User: The target is the tRNA threonylcarbamoyladenosine biosynthesis protein TsaE from Criibacterium bergeronii.

Target sequence: MKIVLKNELETSDFGQQLANLVQIPSCIALVGEMGSGKTVLTRNFIKAIANQDDVASPTFNIVNEYNFDGKKIYHFDFYRLESENELYNVGFDEYITNKKAITIIEWADKFPDILPKEKIVIQFEKQNDLRILQITSSQKNSETFYSKLKELAYYTDL

Starting binder: MPELSLDELIEALRDAKDHEERYQVLRQIKENNDAEEAARALYEAYQETDDPEEKEVYRTAIMYLYQFGDLSDAIRELIDLIDQ

All structures and binding effects here are computed, not measured.

I'd welcome your opinion on whether Phe68Tyr pushes the binder's affinity up or down.

Model: Up, by prediction. In binder helix 4, Phe68 rests against the target's Asp93, Ile96 and Pro116. Tyrosine leaves Asp93, adds Ile114 and Leu115, and hydrogen-bonds to the Ile114 backbone. Its hydroxyl probably anchors the ring. This variant becomes the parent.

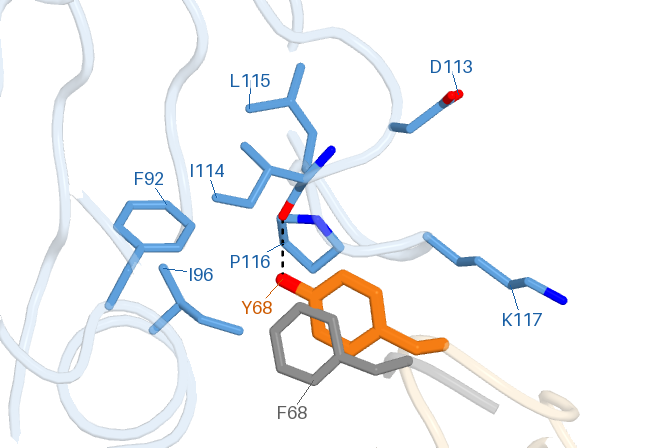
Phe68Tyr beside target Ile96, Ile114, Leu115 and Pro116, with the old side chain gray, the new one orange and target residues blue. Only one of the repeated predictions is pictured each time, with dashes for its possible hydrogen bonds; the discussion ignores those that don't recur across predictions.

User: After Gln24Phe/Thr60Leu/Gln67Ala, does the binder bind more or less avidly?

Model: Far less avidly, the predictions suggest, with no reliable bound arrangement. In the parent, Gln24 in helix 2 has no steady partner, while Thr60 in helix 4 touches target Glu94. Gln67, also in helix 4, lies against target Pro116 and hydrogen-bonds to Lys117 and Glu118. Losing its amide is a plausible cause, though the replacements arrive together.

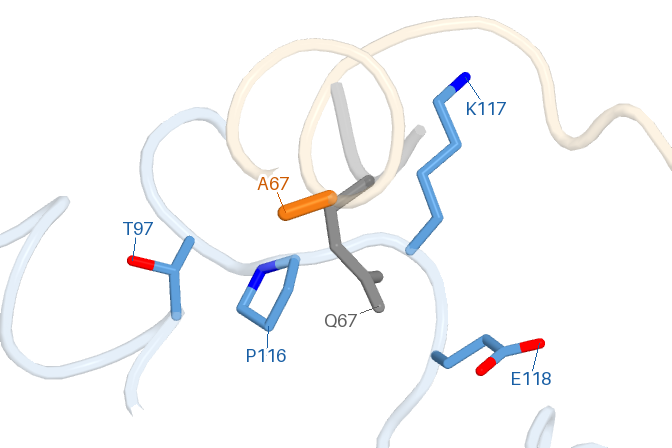
Gln67Ala with target Pro116, Lys117 and Glu118.

User: Does Glu20Ala/Asp51Asn make this a weaker binder?

Model: No, a stronger one is predicted, and both replacements are kept. The contacts explain little: position 20 in helix 2 only grazes target Tyr88 and Asn89 either way, and loop position 51 has no steady partner. The binder's Tyr64 does regain target Asp93. Shedding negative charge may suit this rather acidic site.

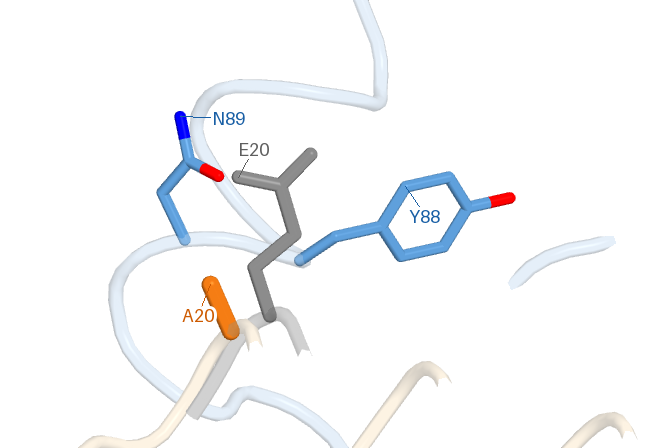
Glu20Ala near target Tyr88 and Asn89.

User: Does the Arg59Glu variant bind less or more avidly than the parent?

Model: Less avidly, as modelled. Arg59 in helix 4 hydrogen-bonds to the target's Thr97 backbone and lies along Lys99. Glutamate forms a salt bridge with Lys99 but cannot donate that hydrogen bond, and binder Asp70 loses its bridge to target Lys117. The new charge pair apparently fails to repay those losses.

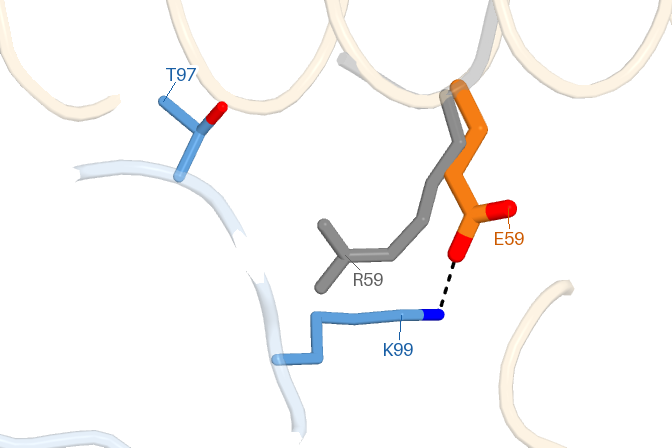
Arg59Glu with target Thr97 and Lys99.

User: Does Gln24Phe alone push affinity up or down?

Model: Neither direction, by prediction. Neither side chain steadily reaches the target, and a new contact between binder Asp83 and target Lys99 brings no evident benefit. The parent stays.

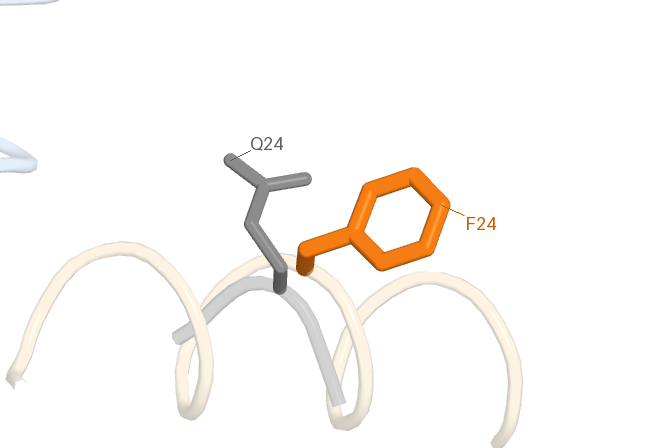
Gln24Phe, with no target residue close enough to draw.

User: After His19Phe/Gln67Ala/Leu71Gly, is binding more or less avid?

Model: Much less avid in the prediction, which cannot place the binder with confidence. The parent's His19, in helix 2, touches target Val90 and Gly91 and hydrogen-bonds to Glu94. Its Leu71, in the loop after helix 4, covers target Lys117 and Glu118. Trimming both Gln67 and Leu71 probably strips much of the grip on that target loop.

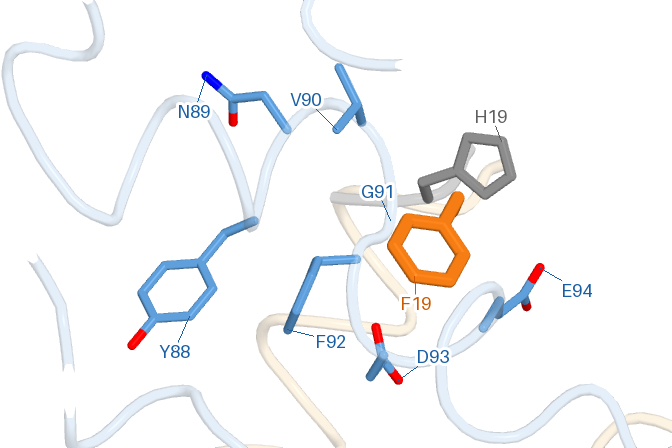
His19Phe near target Val90, Gly91 and Glu94.

User: Does His19Pro/Ala20Met/Tyr64Phe weaken binding?

Model: No, it is predicted to strengthen it, giving a new parent. Pro19 keeps target Val90 and Gly91 but drops the Glu94 hydrogen bond. Met20 stretches across target Asn85, Tyr88 and Asn89, where alanine hardly reaches. Phe64 in helix 4 meets target Asp93, as tyrosine does. Methionine's added packing is an attractive explanation, but it is not isolated.

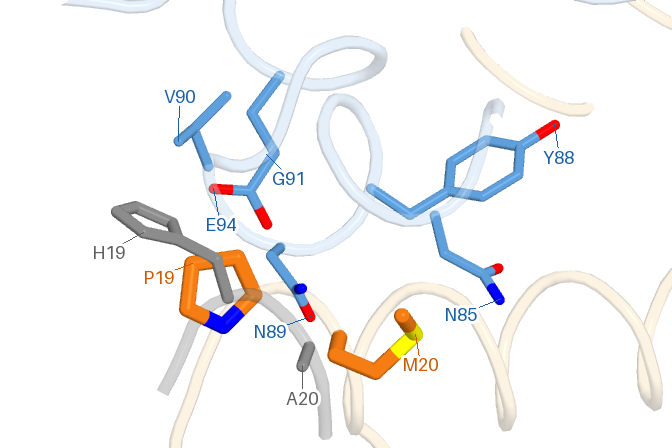
His19Pro and Ala20Met against target Asn85, Tyr88, Asn89, Val90 and Gly91.

User: Would Leu26Lys/Asn32Gln bind less or more avidly than the parent?

Model: More avidly, as computed, and both replacements carry forward. In helix 2, Leu26 only brushes target Asp93, whereas lysine forms salt bridges with Asp93 and Glu94. Position 32 has no steady partner before or after, so matching the acidic patch is the likelier reason. Binder Tyr68 also trades target Ile96 for Asp93.

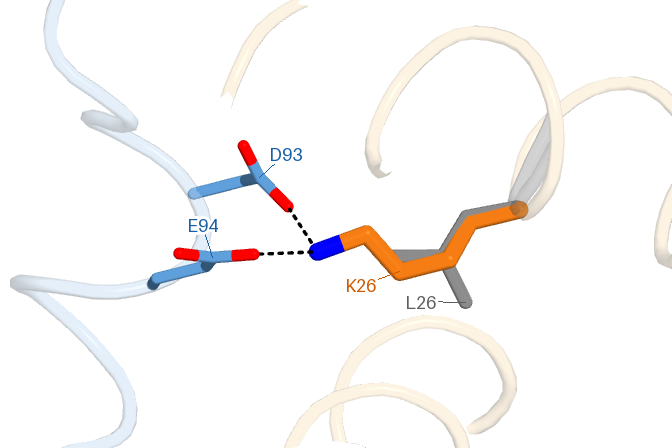
Leu26Lys with target Asp93 and Glu94.

User: What is your opinion of Gln24Phe/Tyr66Arg: affinity up or down?

Model: Down, by prediction. Tyr66 in helix 4 lies against target Glu118 and hydrogen-bonds to it. Arginine makes a salt bridge there but approaches the target's positive Lys140. Phe24 now touches target Tyr88, while binder Tyr23 loses its hydrogen bond to that residue. Either replacement could contribute.

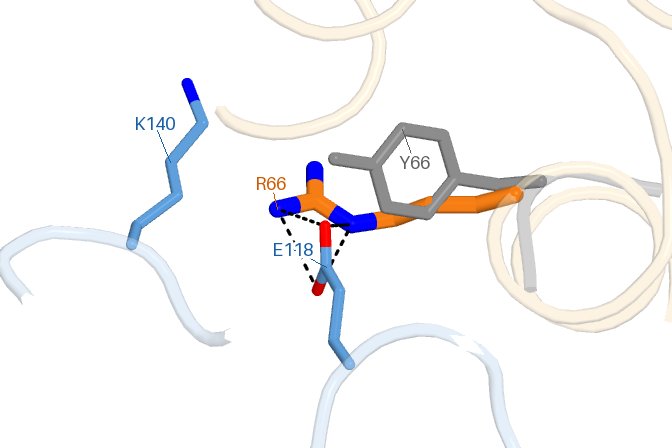
Tyr66Arg with target Glu118 and Lys140.

User: After Ala61Gly/Tyr66Arg, does it bind more or less avidly?

Model: Less avidly, the modelling suggests. Arg66 again pairs with target Glu118 near Lys140, and binder Gln67 loses hydrogen bonds to target Lys117 and Glu118. Position 61 has no steady target contact, though glycine may loosen helix 4.

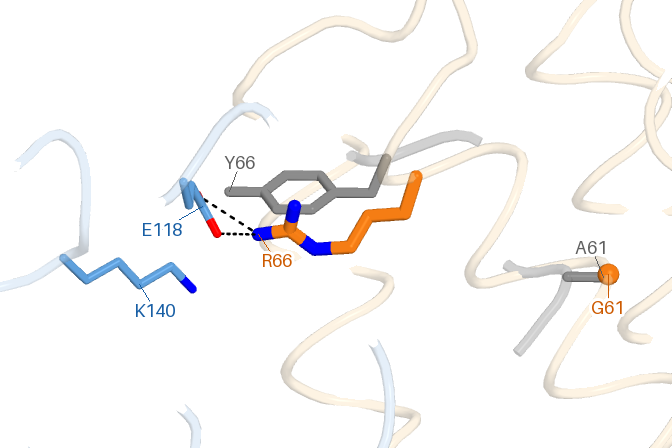
Tyr66Arg and Ala61Gly, shown with target Glu118 and Lys140.

User: Does Met20Ala/Thr60Leu make it a weaker binder?

Model: Yes, weaker in the prediction. Ala20 retains target Asn89 but gives up Asn85 and Tyr88. Leu60 settles against target Glu94 and Thr97, which threonine only skims. The lost methionine packing may be responsible, though a hydrophobic leucine beside an acid could also cost something.

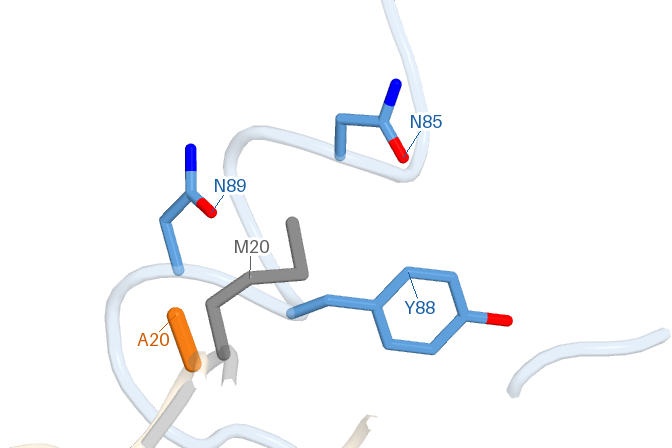
Met20Ala with target Asn85, Tyr88 and Asn89.

User: May I ask whether Asp18Thr/Tyr66Arg binds less or more avidly than the parent?

Model: Less avidly, as modelled. Loop position 18 has no steady partner either way. Arg66 repeats its contacts, and binder Leu71 comes off target Lys117 and Glu118. Arg66 has now fared worse alongside three different replacements, suggesting that repulsion from target Lys140, or loss of the ring, outweighs its salt bridge.

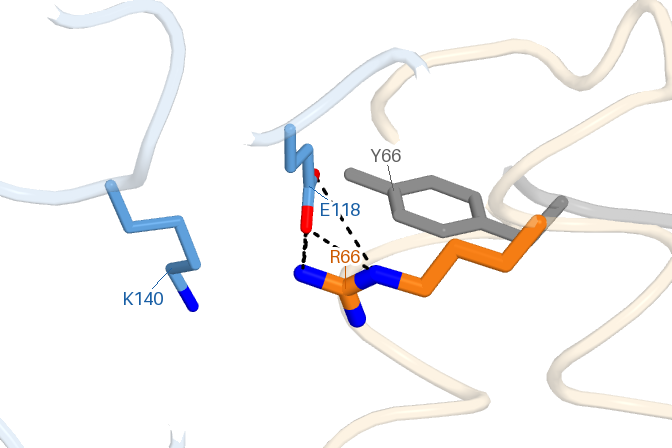
Tyr66Arg beside target Glu118 and Lys140.

User: Does Pro19Phe/Tyr68Leu push affinity up or down?

Model: Down, it is predicted. Phe19 adds target Asn89 and Glu94 to proline's contacts, while binder Met20 loses Asn89. Leu68 only skirts the target's Asp93 and the stretch from Asp113 to Pro116, and it cannot hydrogen-bond to Ile114. The missing ring and hydroxyl seem the likelier cause.

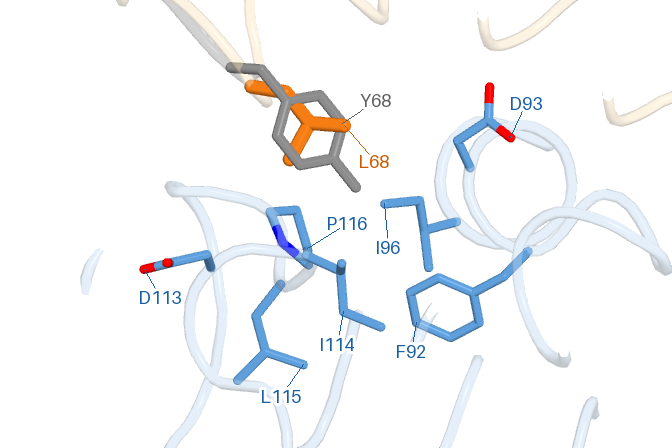
Tyr68Leu with target Asp93, Ile114, Leu115 and Pro116.

User: After Arg59Ile/Gln67Lys, is binding more or less avid?

Model: Far less avid by prediction, with no trustworthy complex. Isoleucine cannot reproduce Arg59's bond to target Thr97. Lysine lacks Gln67's amide and would bring positive charge near target Lys117. Every collapse so far involves replacing Gln67, which implicates it, although it is never changed alone.

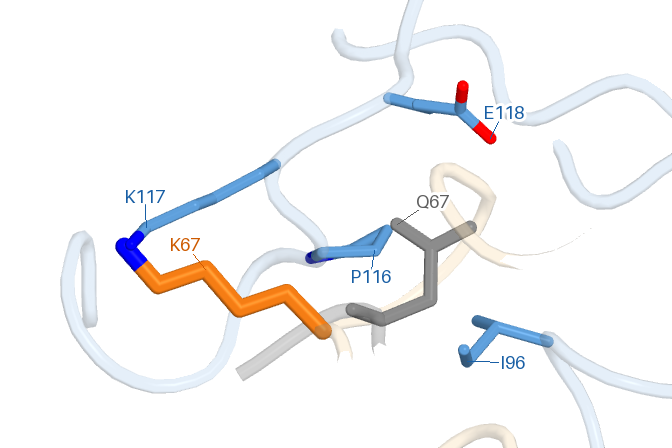
Gln67Lys laid onto the parent's pose, with target Pro116, Lys117 and Glu118.

User: Does Lys26Tyr/Leu71Ser weaken the binder?

Model: Yes, the computed binding is weaker. Tyr26 touches and hydrogen-bonds to target Glu94 but forfeits lysine's salt bridges. Ser71 hydrogen-bonds to target Lys117 but leaves Glu118, and binder Asp70 loses its Lys117 bridge. The new hydrogen bonds appear to be poor substitutes, though the blame cannot be divided.

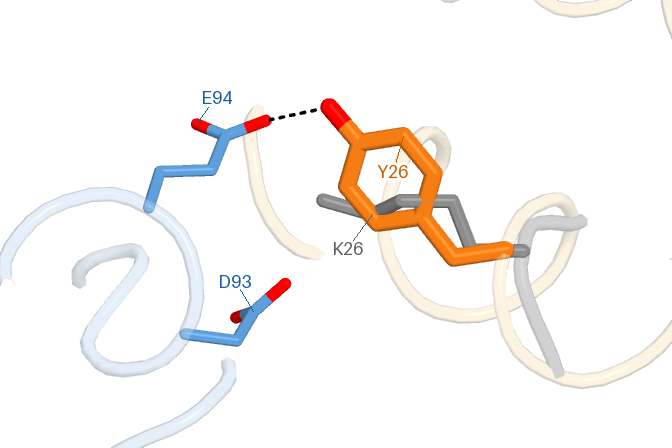
Lys26Tyr with target Asp93 and Glu94.

User: Does Pro19Phe alone bind less or more avidly than the parent?

Model: About equally avidly, as predicted, so Pro19 stays. The ring again gains target Asn89 and Glu94 while binder Met20 loses Asn89, perhaps an even trade. This points to Tyr68Leu as the cause of the earlier paired decline.

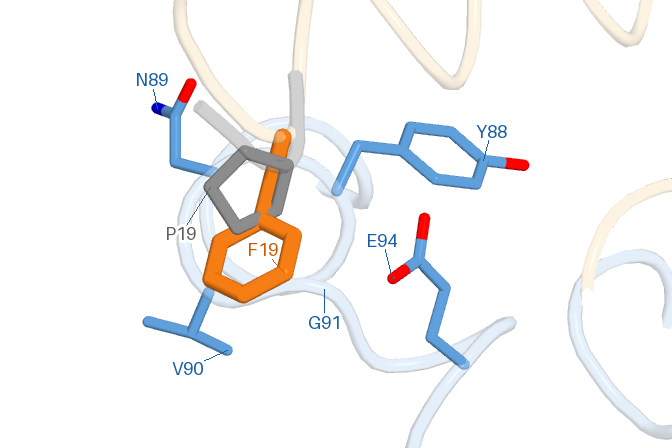
Pro19Phe with target Asn89, Val90, Gly91 and Glu94.

User: Which design is best overall, and what does this target want?

Model: The best carries His19Pro/Glu20Met/Leu26Lys/Asn32Gln/Asp51Asn/Tyr64Phe/Phe68Tyr. It is predicted to bind far better than the start, with a confidently modelled interface.

Its sequence: MPELSLDELIEALRDAKDPMERYQVKRQIKEQNDAEEAARALYEAYQETDNPEEKEVYRTAIMFLYQYGDLSDAIRELIDLIDQ

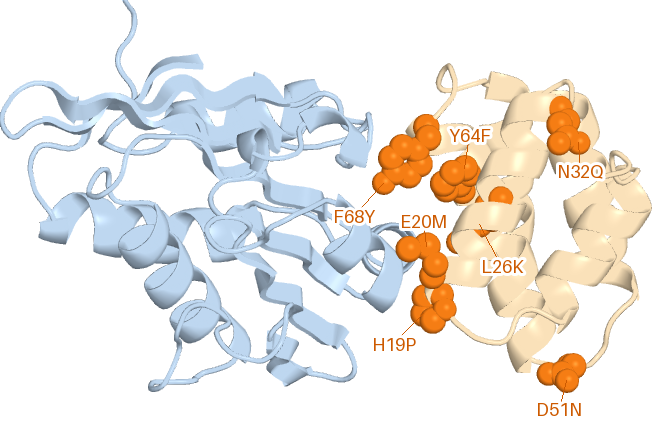
The whole final complex, with the target pale blue, the binder pale orange and side chains that differ from the start as orange spheres.

The predictions favor a close fit to the target loop through Ile114 to Glu118. Binder position 68 does best as tyrosine, combining ring packing with a backbone hydrogen bond. Around it, they favor retaining Gln67 for its hydrogen bonds, Tyr66 against target Glu118, Asp70 paired with target Lys117, and Leu71 covering both.

On binder helix 2, they favor a positive side chain at 26 facing target Asp93 and Glu94, and a long hydrophobic one at 20 over Tyr88, though both arrive alongside other replacements. Position 19 accepts proline or phenylalanine. At binder position 59, arginine's bond to the target backbone is preferred over glutamate's salt bridge.

The predictions argue against replacing Gln67, shrinking Tyr68, or putting arginine at 66 near target Lys140. A new salt bridge does not ensure a predicted gain, since nearby charges and the contacts it displaces also appear to matter.